The target is a class I SAM-dependent methyltransferase.

Target sequence: MSPTFTVPVRRDRPRGSRSCHGHCKPLYSRPARGPSDEETKVSDRLGRPDRVRHPIFARFYQRVSAGLEVAGAAEHRARLLRDLTGRVVEVGAGNGLNFAHYPDTVTEVVAVEPEPYLRARATEATTRARARVTIRVVDGTATSLPLPDASVDAAVASLVLCSVPDQPAALAELRRVLRPGGELRFYEHVLATDARLARTQRRLDPIWTHMAGGCHVTRDTAAAIEHAGFTITECDRFPFEPGALAKLAAPHILGRATAPG

Starting nanobody, numbered sequentially along the chain: QVQLQESGGGLVQAGGSLRLTCALSERISDNGDLGWFRQPPGKEREFVASLGPSGDYTHYTDSVKGRFTISRDNAENTLYLQMNSLKTEDTAVYYCAASKYIAFNRAEEYDYWGQGTQVTVSS

All structures and binding changes here are computational predictions, and none has been checked by experiment.

## Candidate 1

Problem: Would Tyr57→Lys/Ile102→Tyr tighten or loosen the predicted grip on the target?

Solution: Loosen it greatly, so the starting design remains the template for further replacements. In it, Tyr57 (CDR2) rests against target Arg136, while Ile102 (CDR3) touches target Arg136 and Pro146 and makes backbone hydrogen bonds to Arg87 and Pro146. The candidate cannot be placed reliably. Lysine may repel Arg136, or tyrosine may crowd the site.

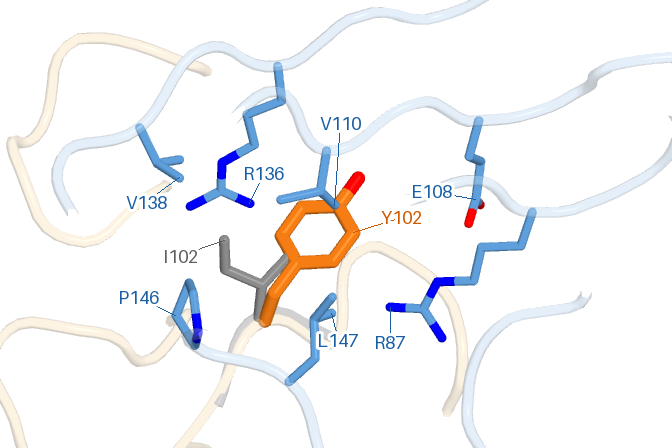
Ile102→Tyr overlaid on the template's pose near target Arg87, Arg136 and Pro146, with the old side chain gray, the new one orange and target residues blue. The close-ups each come from a single predicted structure, whose polar contacts are dashed; the description keeps to bonds found in a majority of the models.

## Candidate 2

Problem: Should Gly52→Leu/Ser54→Asn go into the affinity-maturation round?

Solution: Yes; it is predicted to boost binding and becomes the template. In CDR2, Gly52 only grazes target Arg136, and Ser54 has no lasting contact. Leu52 now leans on Arg136, while Asn54 meets target Val138 and Asp139 and hydrogen-bonds to the Asp139 backbone. The binder shifts, with Tyr57 gaining a hydrogen bond to the target's Val137 backbone and Ile102 leaving Arg136. Both larger side chains plausibly help by filling empty space.

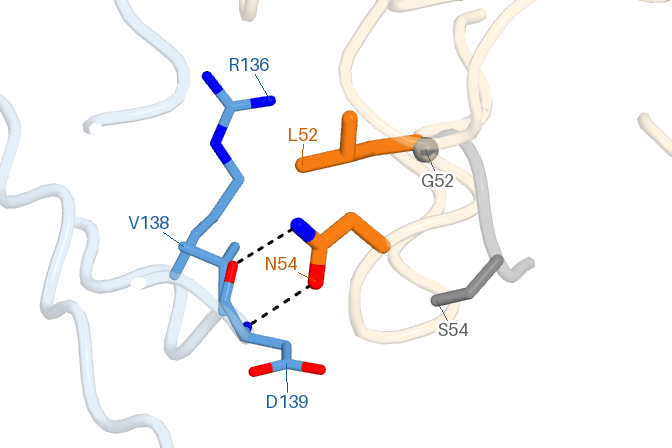
Gly52→Leu/Ser54→Asn near target Arg136, Val138 and Asp139, with the old binder overlaid on the new pose.

## Candidate 3

Problem: Is predicted binding worse or better with Gly55→Leu/Ile102→Val?

Solution: Much worse, and the template stays. Gly55 in CDR2 skims target Val137, and Ile102 nestles among target Val110, Val138, Pro146 and Leu147. No dependable arrangement emerges for the candidate. Leucine may not suit a position built for glycine, and valine offers the hydrophobic patch one carbon fewer.

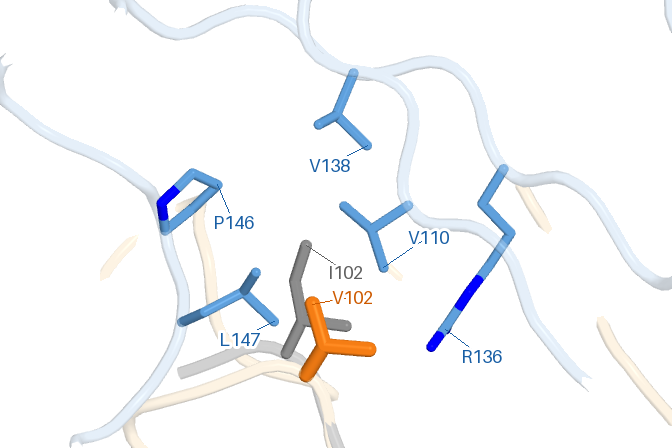
Ile102→Val overlaid on the template's pose near target Val110, Val138, Pro146 and Leu147.

## Candidate 4

Problem: What's the binding verdict on Tyr101→Arg/Phe104→Ile?

Solution: Unfavorable: far weaker predicted binding, so the pair is dropped. In CDR3, Tyr101 covers target Pro146, Leu147 and Pro148, and Phe104 lies against target Glu108 and Val110. The candidate's position is uncertain. Arginine brings charge to a nonpolar stretch, and isoleucine lacks the ring's flat face; either could be responsible.

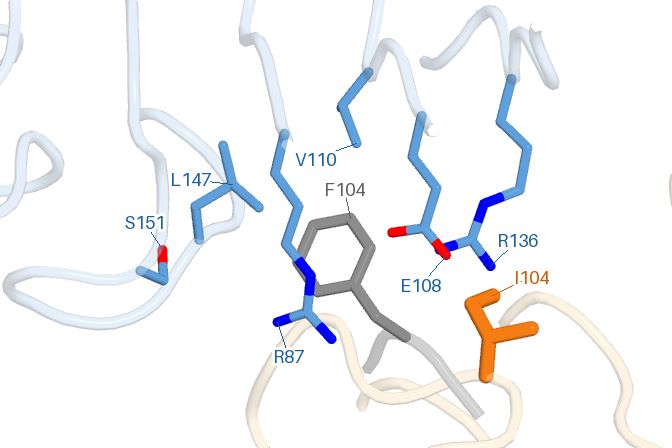
Phe104→Ile overlaid on the template's pose near target Arg87, Glu108 and Val110.

## Candidate 5

Problem: How does Ile102→Asp/Arg106→Glu affect the binder's recognition of the target?

Solution: Predicted recognition suffers badly, and the template stands. Arg106 in CDR3 sits near the like-charged target Arg87, so glutamate looks attractive. However, it would also approach target Glu108, and Asp102 puts charge where isoleucine meets target Val110 and Leu147. These explanations are tentative, because no convincing complex forms.

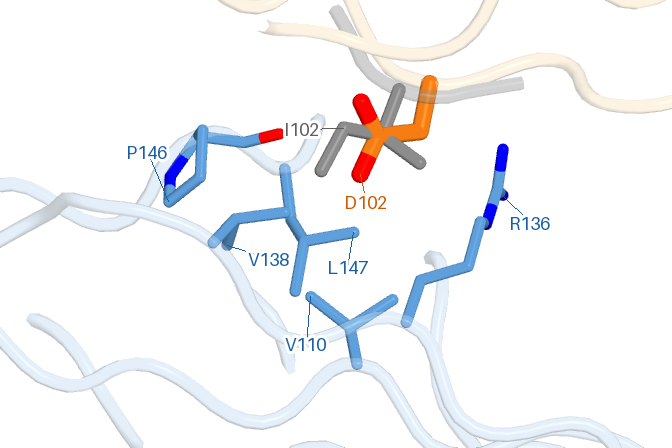
Ile102→Asp overlaid on the template's pose near target Val110, Val138, Pro146 and Leu147.

## Candidate 6

Problem: Would Tyr57→Asn/Ile102→Val tighten or loosen the modelled grip?

Solution: Loosen it, so neither replacement is kept. Asn57 still touches target Arg136 but loses tyrosine's contact and hydrogen bond with Val137. Val102 keeps target Val110 and the backbone bond to Pro146, but no longer nestles against Val138, Pro146 and Leu147. The shifted pose adds a backbone bond from Val102 to target Arg87 and brings Leu52 against target Val138, apparently too little to compensate.

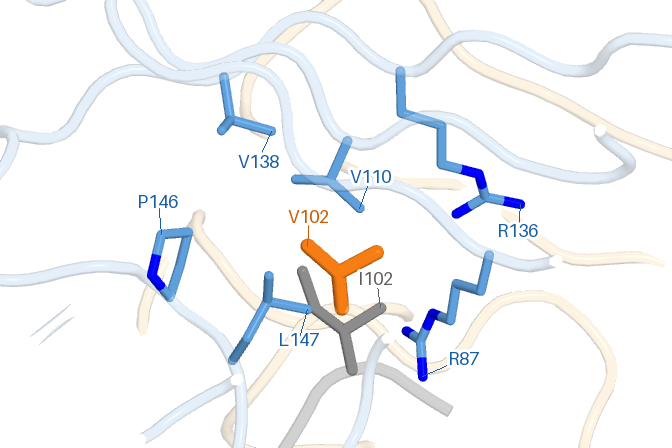
Ile102→Val near target Arg87, Val110, Pro146 and Leu147.

## Candidate 7

Problem: Should Tyr57→Phe/Ala103→Asp go forward into affinity maturation?

Solution: No; it is predicted to undermine binding severely. Phe57 still lies against target Arg136 and Val137, but has no hydroxyl to bond with the Val137 backbone. In CDR3, Ala103 only brushes Arg136, whereas Asp103 makes a backbone hydrogen bond to it as the pose shifts. The missing hydroxyl may matter, though so may the added charge.

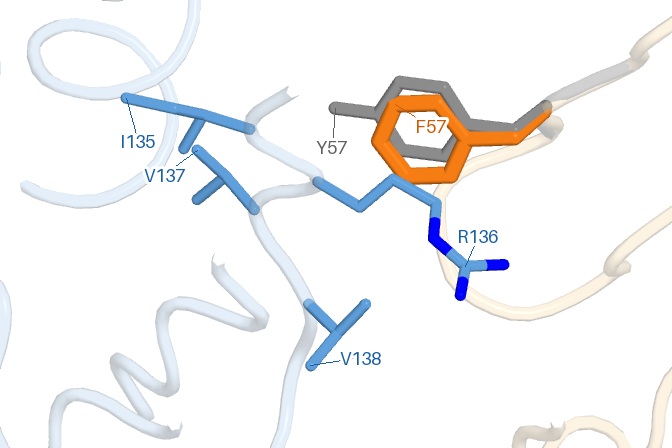
Tyr57→Phe near target Arg136 and Val137, with the old binder overlaid on the new pose.

## Candidate 8

Problem: Is computed binding worse or better with Phe104→Leu/Arg106→Leu?

Solution: Far worse, leaving the template unchanged. Leu106 removes a positive charge near target Arg87, while Leu104 removes the ring that meets target Glu108 and Val110. The model finds no trustworthy fit. As with isoleucine at 104, hydrophobicity alone may not substitute for phenylalanine's shape.

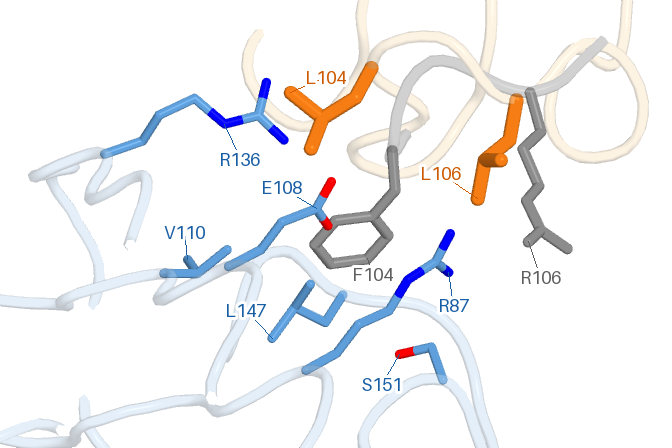
Phe104→Leu/Arg106→Leu overlaid on the template's pose near target Arg87, Glu108 and Val110.

## Candidate 9

Problem: What's the binding verdict on Leu52→Phe/Arg106→Tyr?

Solution: Unfavorable: much weaker predicted binding, and both are discarded. Rings replace the leucine touching target Arg136 and the arginine near target Arg87, and the binder's placement becomes unreliable. Arg106 may be more useful than its like-charged neighbour suggests, but it is never replaced alone.

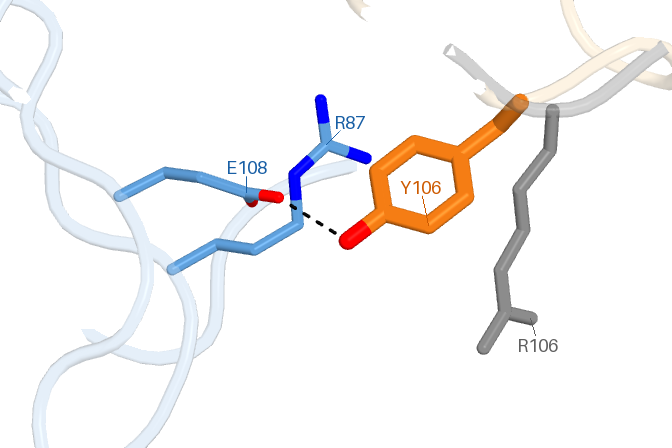
Arg106→Tyr near target Arg87 and Glu108.

## Candidate 10

Problem: Can you help me understand the effect of Tyr57→Arg/Phe104→Trp on recognition?

Solution: Predicted recognition suffers greatly, so the template holds. No credible complex results. Arg57 would set a positive charge beside target Arg136, in place of the tyrosine bonded to target Val137. Trp104 remains aromatic but may be too bulky for phenylalanine's place against target Glu108 and Val110.

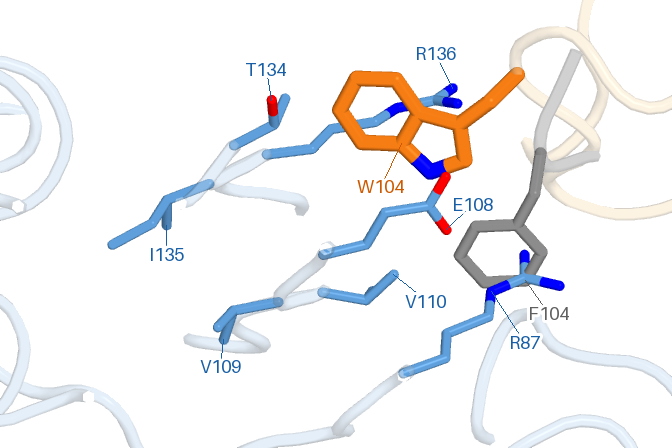
Phe104→Trp near target Arg87, Glu108, Val110 and Arg136.

## Candidate 11

Problem: Would Tyr101→Val/Glu109→Tyr tighten or loosen the predicted grip?

Solution: Tighten it greatly, making this the new template. Val101 keeps tyrosine's contacts with target Pro146, Leu147 and Pro148. Also in CDR3, Glu109 gives up its salt bridge with target Arg87, and Tyr109 settles against target Pro148 and Ser151. The pose shifts, easing Ile102 away from target Val138 and Pro146 while preserving its backbone bond. A ring against proline may be worth more than the salt bridge, and the smaller valine may make room, but their contributions cannot be separated.

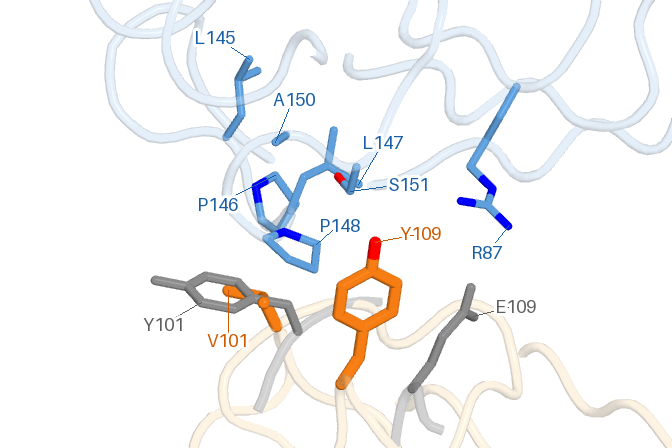
Tyr101→Val/Glu109→Tyr near target Arg87, Pro146, Leu147, Pro148 and Ser151.

## Candidate 12

Problem: Should Tyr57→Ile/Tyr109→Ile enter the affinity-maturation round?

Solution: No; it is expected to weaken binding sharply. Ile57 retains target Arg136 but loses the hydrogen bond to Val137, and Ile109 retains target Pro148 but loses Ser151. As the binder moves, Asn54 also lets go of target Asp139. Isoleucine probably lacks the reach and polar tip that tyrosine supplies.

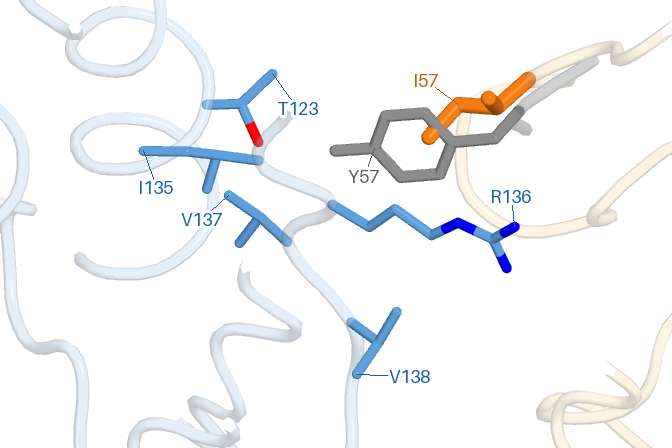
Tyr57→Ile near target Arg136, Val137 and Val138.

## Candidate 13

Problem: Is predicted binding worse or better with Leu52→Phe/Ile102→Val?

Solution: Worse, so the template stays. Leu52 by now only brushes target Arg136 and Val138, whereas Phe52 presses against both. Val102 keeps isoleucine's contacts with target Val110, Leu147 and the Pro146 backbone. In the shifted pose, binder Asp33 gains a salt bridge with target Arg136 and Phe104 reaches target Val152, while Asn54 packs less closely with target Asp139. These contacts do not readily explain the decline.

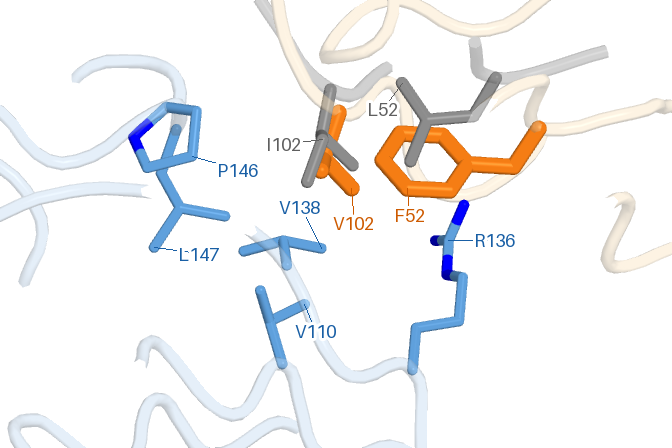
Leu52→Phe/Ile102→Val near target Val110, Arg136, Val138 and Leu147.

## Candidate 14

Problem: What's the binding verdict on Asp56→Gly/Asn105→Asp?

Solution: Favorable: stronger predicted binding, and the candidate becomes the template. Neither position 56 in CDR2 nor 105 in CDR3 holds a steady contact with the target before or after, so contacts do not explain the gain. The pose does shift, perhaps through altered loop shape or charge distribution.

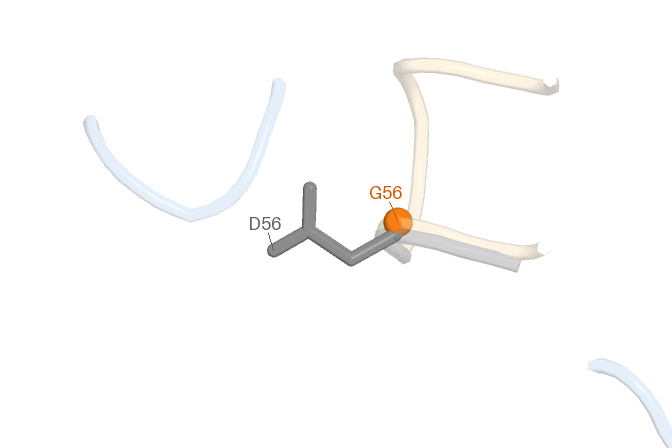
Asp56→Gly, with no target residue close enough to be drawn.

## Candidate 15

Problem: What does Asp30→Glu/Tyr109→Phe do to recognition of the target?

Solution: Predicted recognition suffers heavily, and the pair is dropped. Position 30 in CDR1 stays off the target, and Phe109 still meets target Pro148 and Ser151. The shifted pose even adds salt bridges from binder Asp33 and Asp105 to target Arg136 and Arg87, respectively, and brings Ile102 against target Pro146. The contacts leave the loss unexplained, although the missing hydroxyl is one possibility.

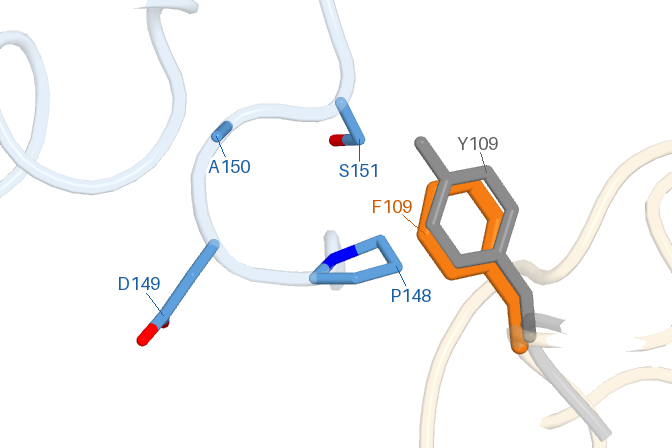
Tyr109→Phe near target Pro148 and Ser151.

## Candidate 16

Problem: Would Arg27→Gln/Gly55→Ala tighten or loosen the modelled grip?

Solution: Loosen it, so the template is retained. Position 27 in CDR1 has no lasting target contact either way, and Ala55 skims target Val137 just as glycine does. The pose moves, with no clear cause among the contacts. CDR2 may need a backbone shape that glycine adopts most easily.

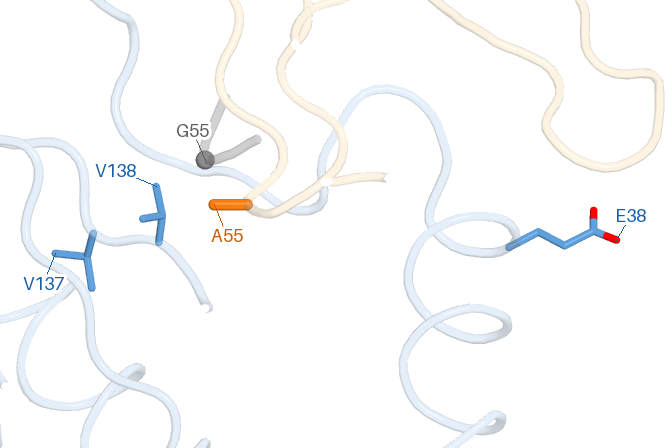
Gly55→Ala near target Glu38, Val137 and Val138.

## Candidate 17

Problem: Should Gly55→Asp/Phe104→Gln go into the affinity-maturation round?

Solution: No; it is predicted to undermine binding badly. Asp55 goes beyond glycine's light touch on target Val137, forming a salt bridge with Arg136 and meeting Val138. However, the template's Phe104 contacts target Arg87, Glu108, Val110, Leu147, Pro148 and Ser151, whereas Gln104 only grazes Arg87, Glu108 and Arg136. The binder shifts: Ile102 trades target Val110 for Pro146, Tyr57 loses its hydrogen bond, and Tyr109 leaves target Ser151. Losing the ring probably costs more than the salt bridge returns.

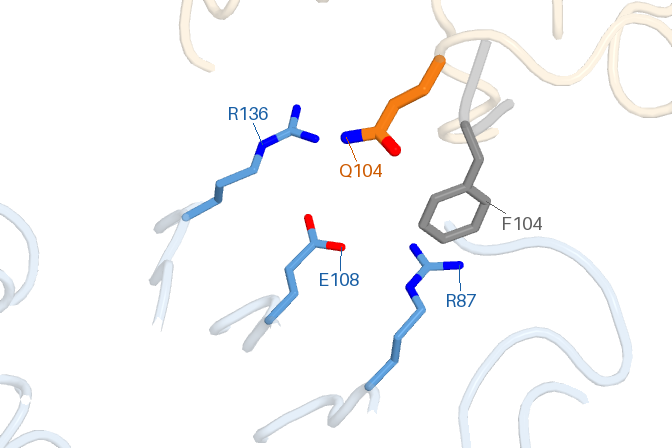
Phe104→Gln near target Arg87, Glu108 and Arg136, with the old binder overlaid on the new pose.

## What the target wants

The best design is candidate 14, carrying Gly52→Leu/Ser54→Asn/Asp56→Gly/Tyr101→Val/Asn105→Asp/Glu109→Tyr. Its interface is modelled with confidence, and it is predicted to bind far better than the starting design.

Its sequence: QVQLQESGGGLVQAGGSLRLTCALSERISDNGDLGWFRQPPGKEREFVASLLPNGGYTHYTDSVKGRFTISRDNAENTLYLQMNSLKTEDTAVYYCAASKVIAFDRAEYYDYWGQGTQVTVSS

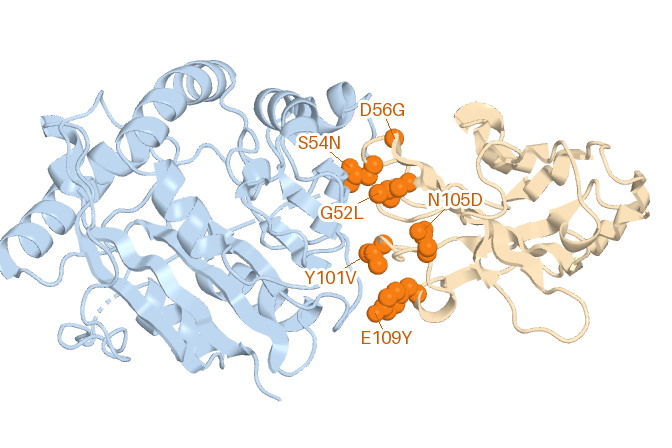
The whole final complex, with the target pale blue, the binder pale orange and side chains that differ from the start shown as orange spheres.

The predictions favor a largely hydrophobic CDR3 against target Val110 and the Pro146 to Ser151 loop. This means compact valine at binder position 101, isoleucine at 102 with its backbone bonded to target Pro146, phenylalanine at 104 and tyrosine at 109. Along target Arg136 to Asp139, they favor CDR2 side chains that hydrogen-bond to the backbone, namely Asn54 and Tyr57, supported by Leu52 and Gly55. Binder Asn31 adds a contact with target Pro146, while Gly56 and Asp105 accompany a gain without steady contacts.

Every candidate replacing binder Gly55, Tyr57, Ile102, Phe104, Arg106 or Tyr109 fares worse, although the paired replacements leave individual blame uncertain. The predictions argue against putting charge on the hydrophobic patch, resizing the ring at 104, removing the tyrosine hydroxyls at 57 and 109, or giving up close packing to gain a salt bridge.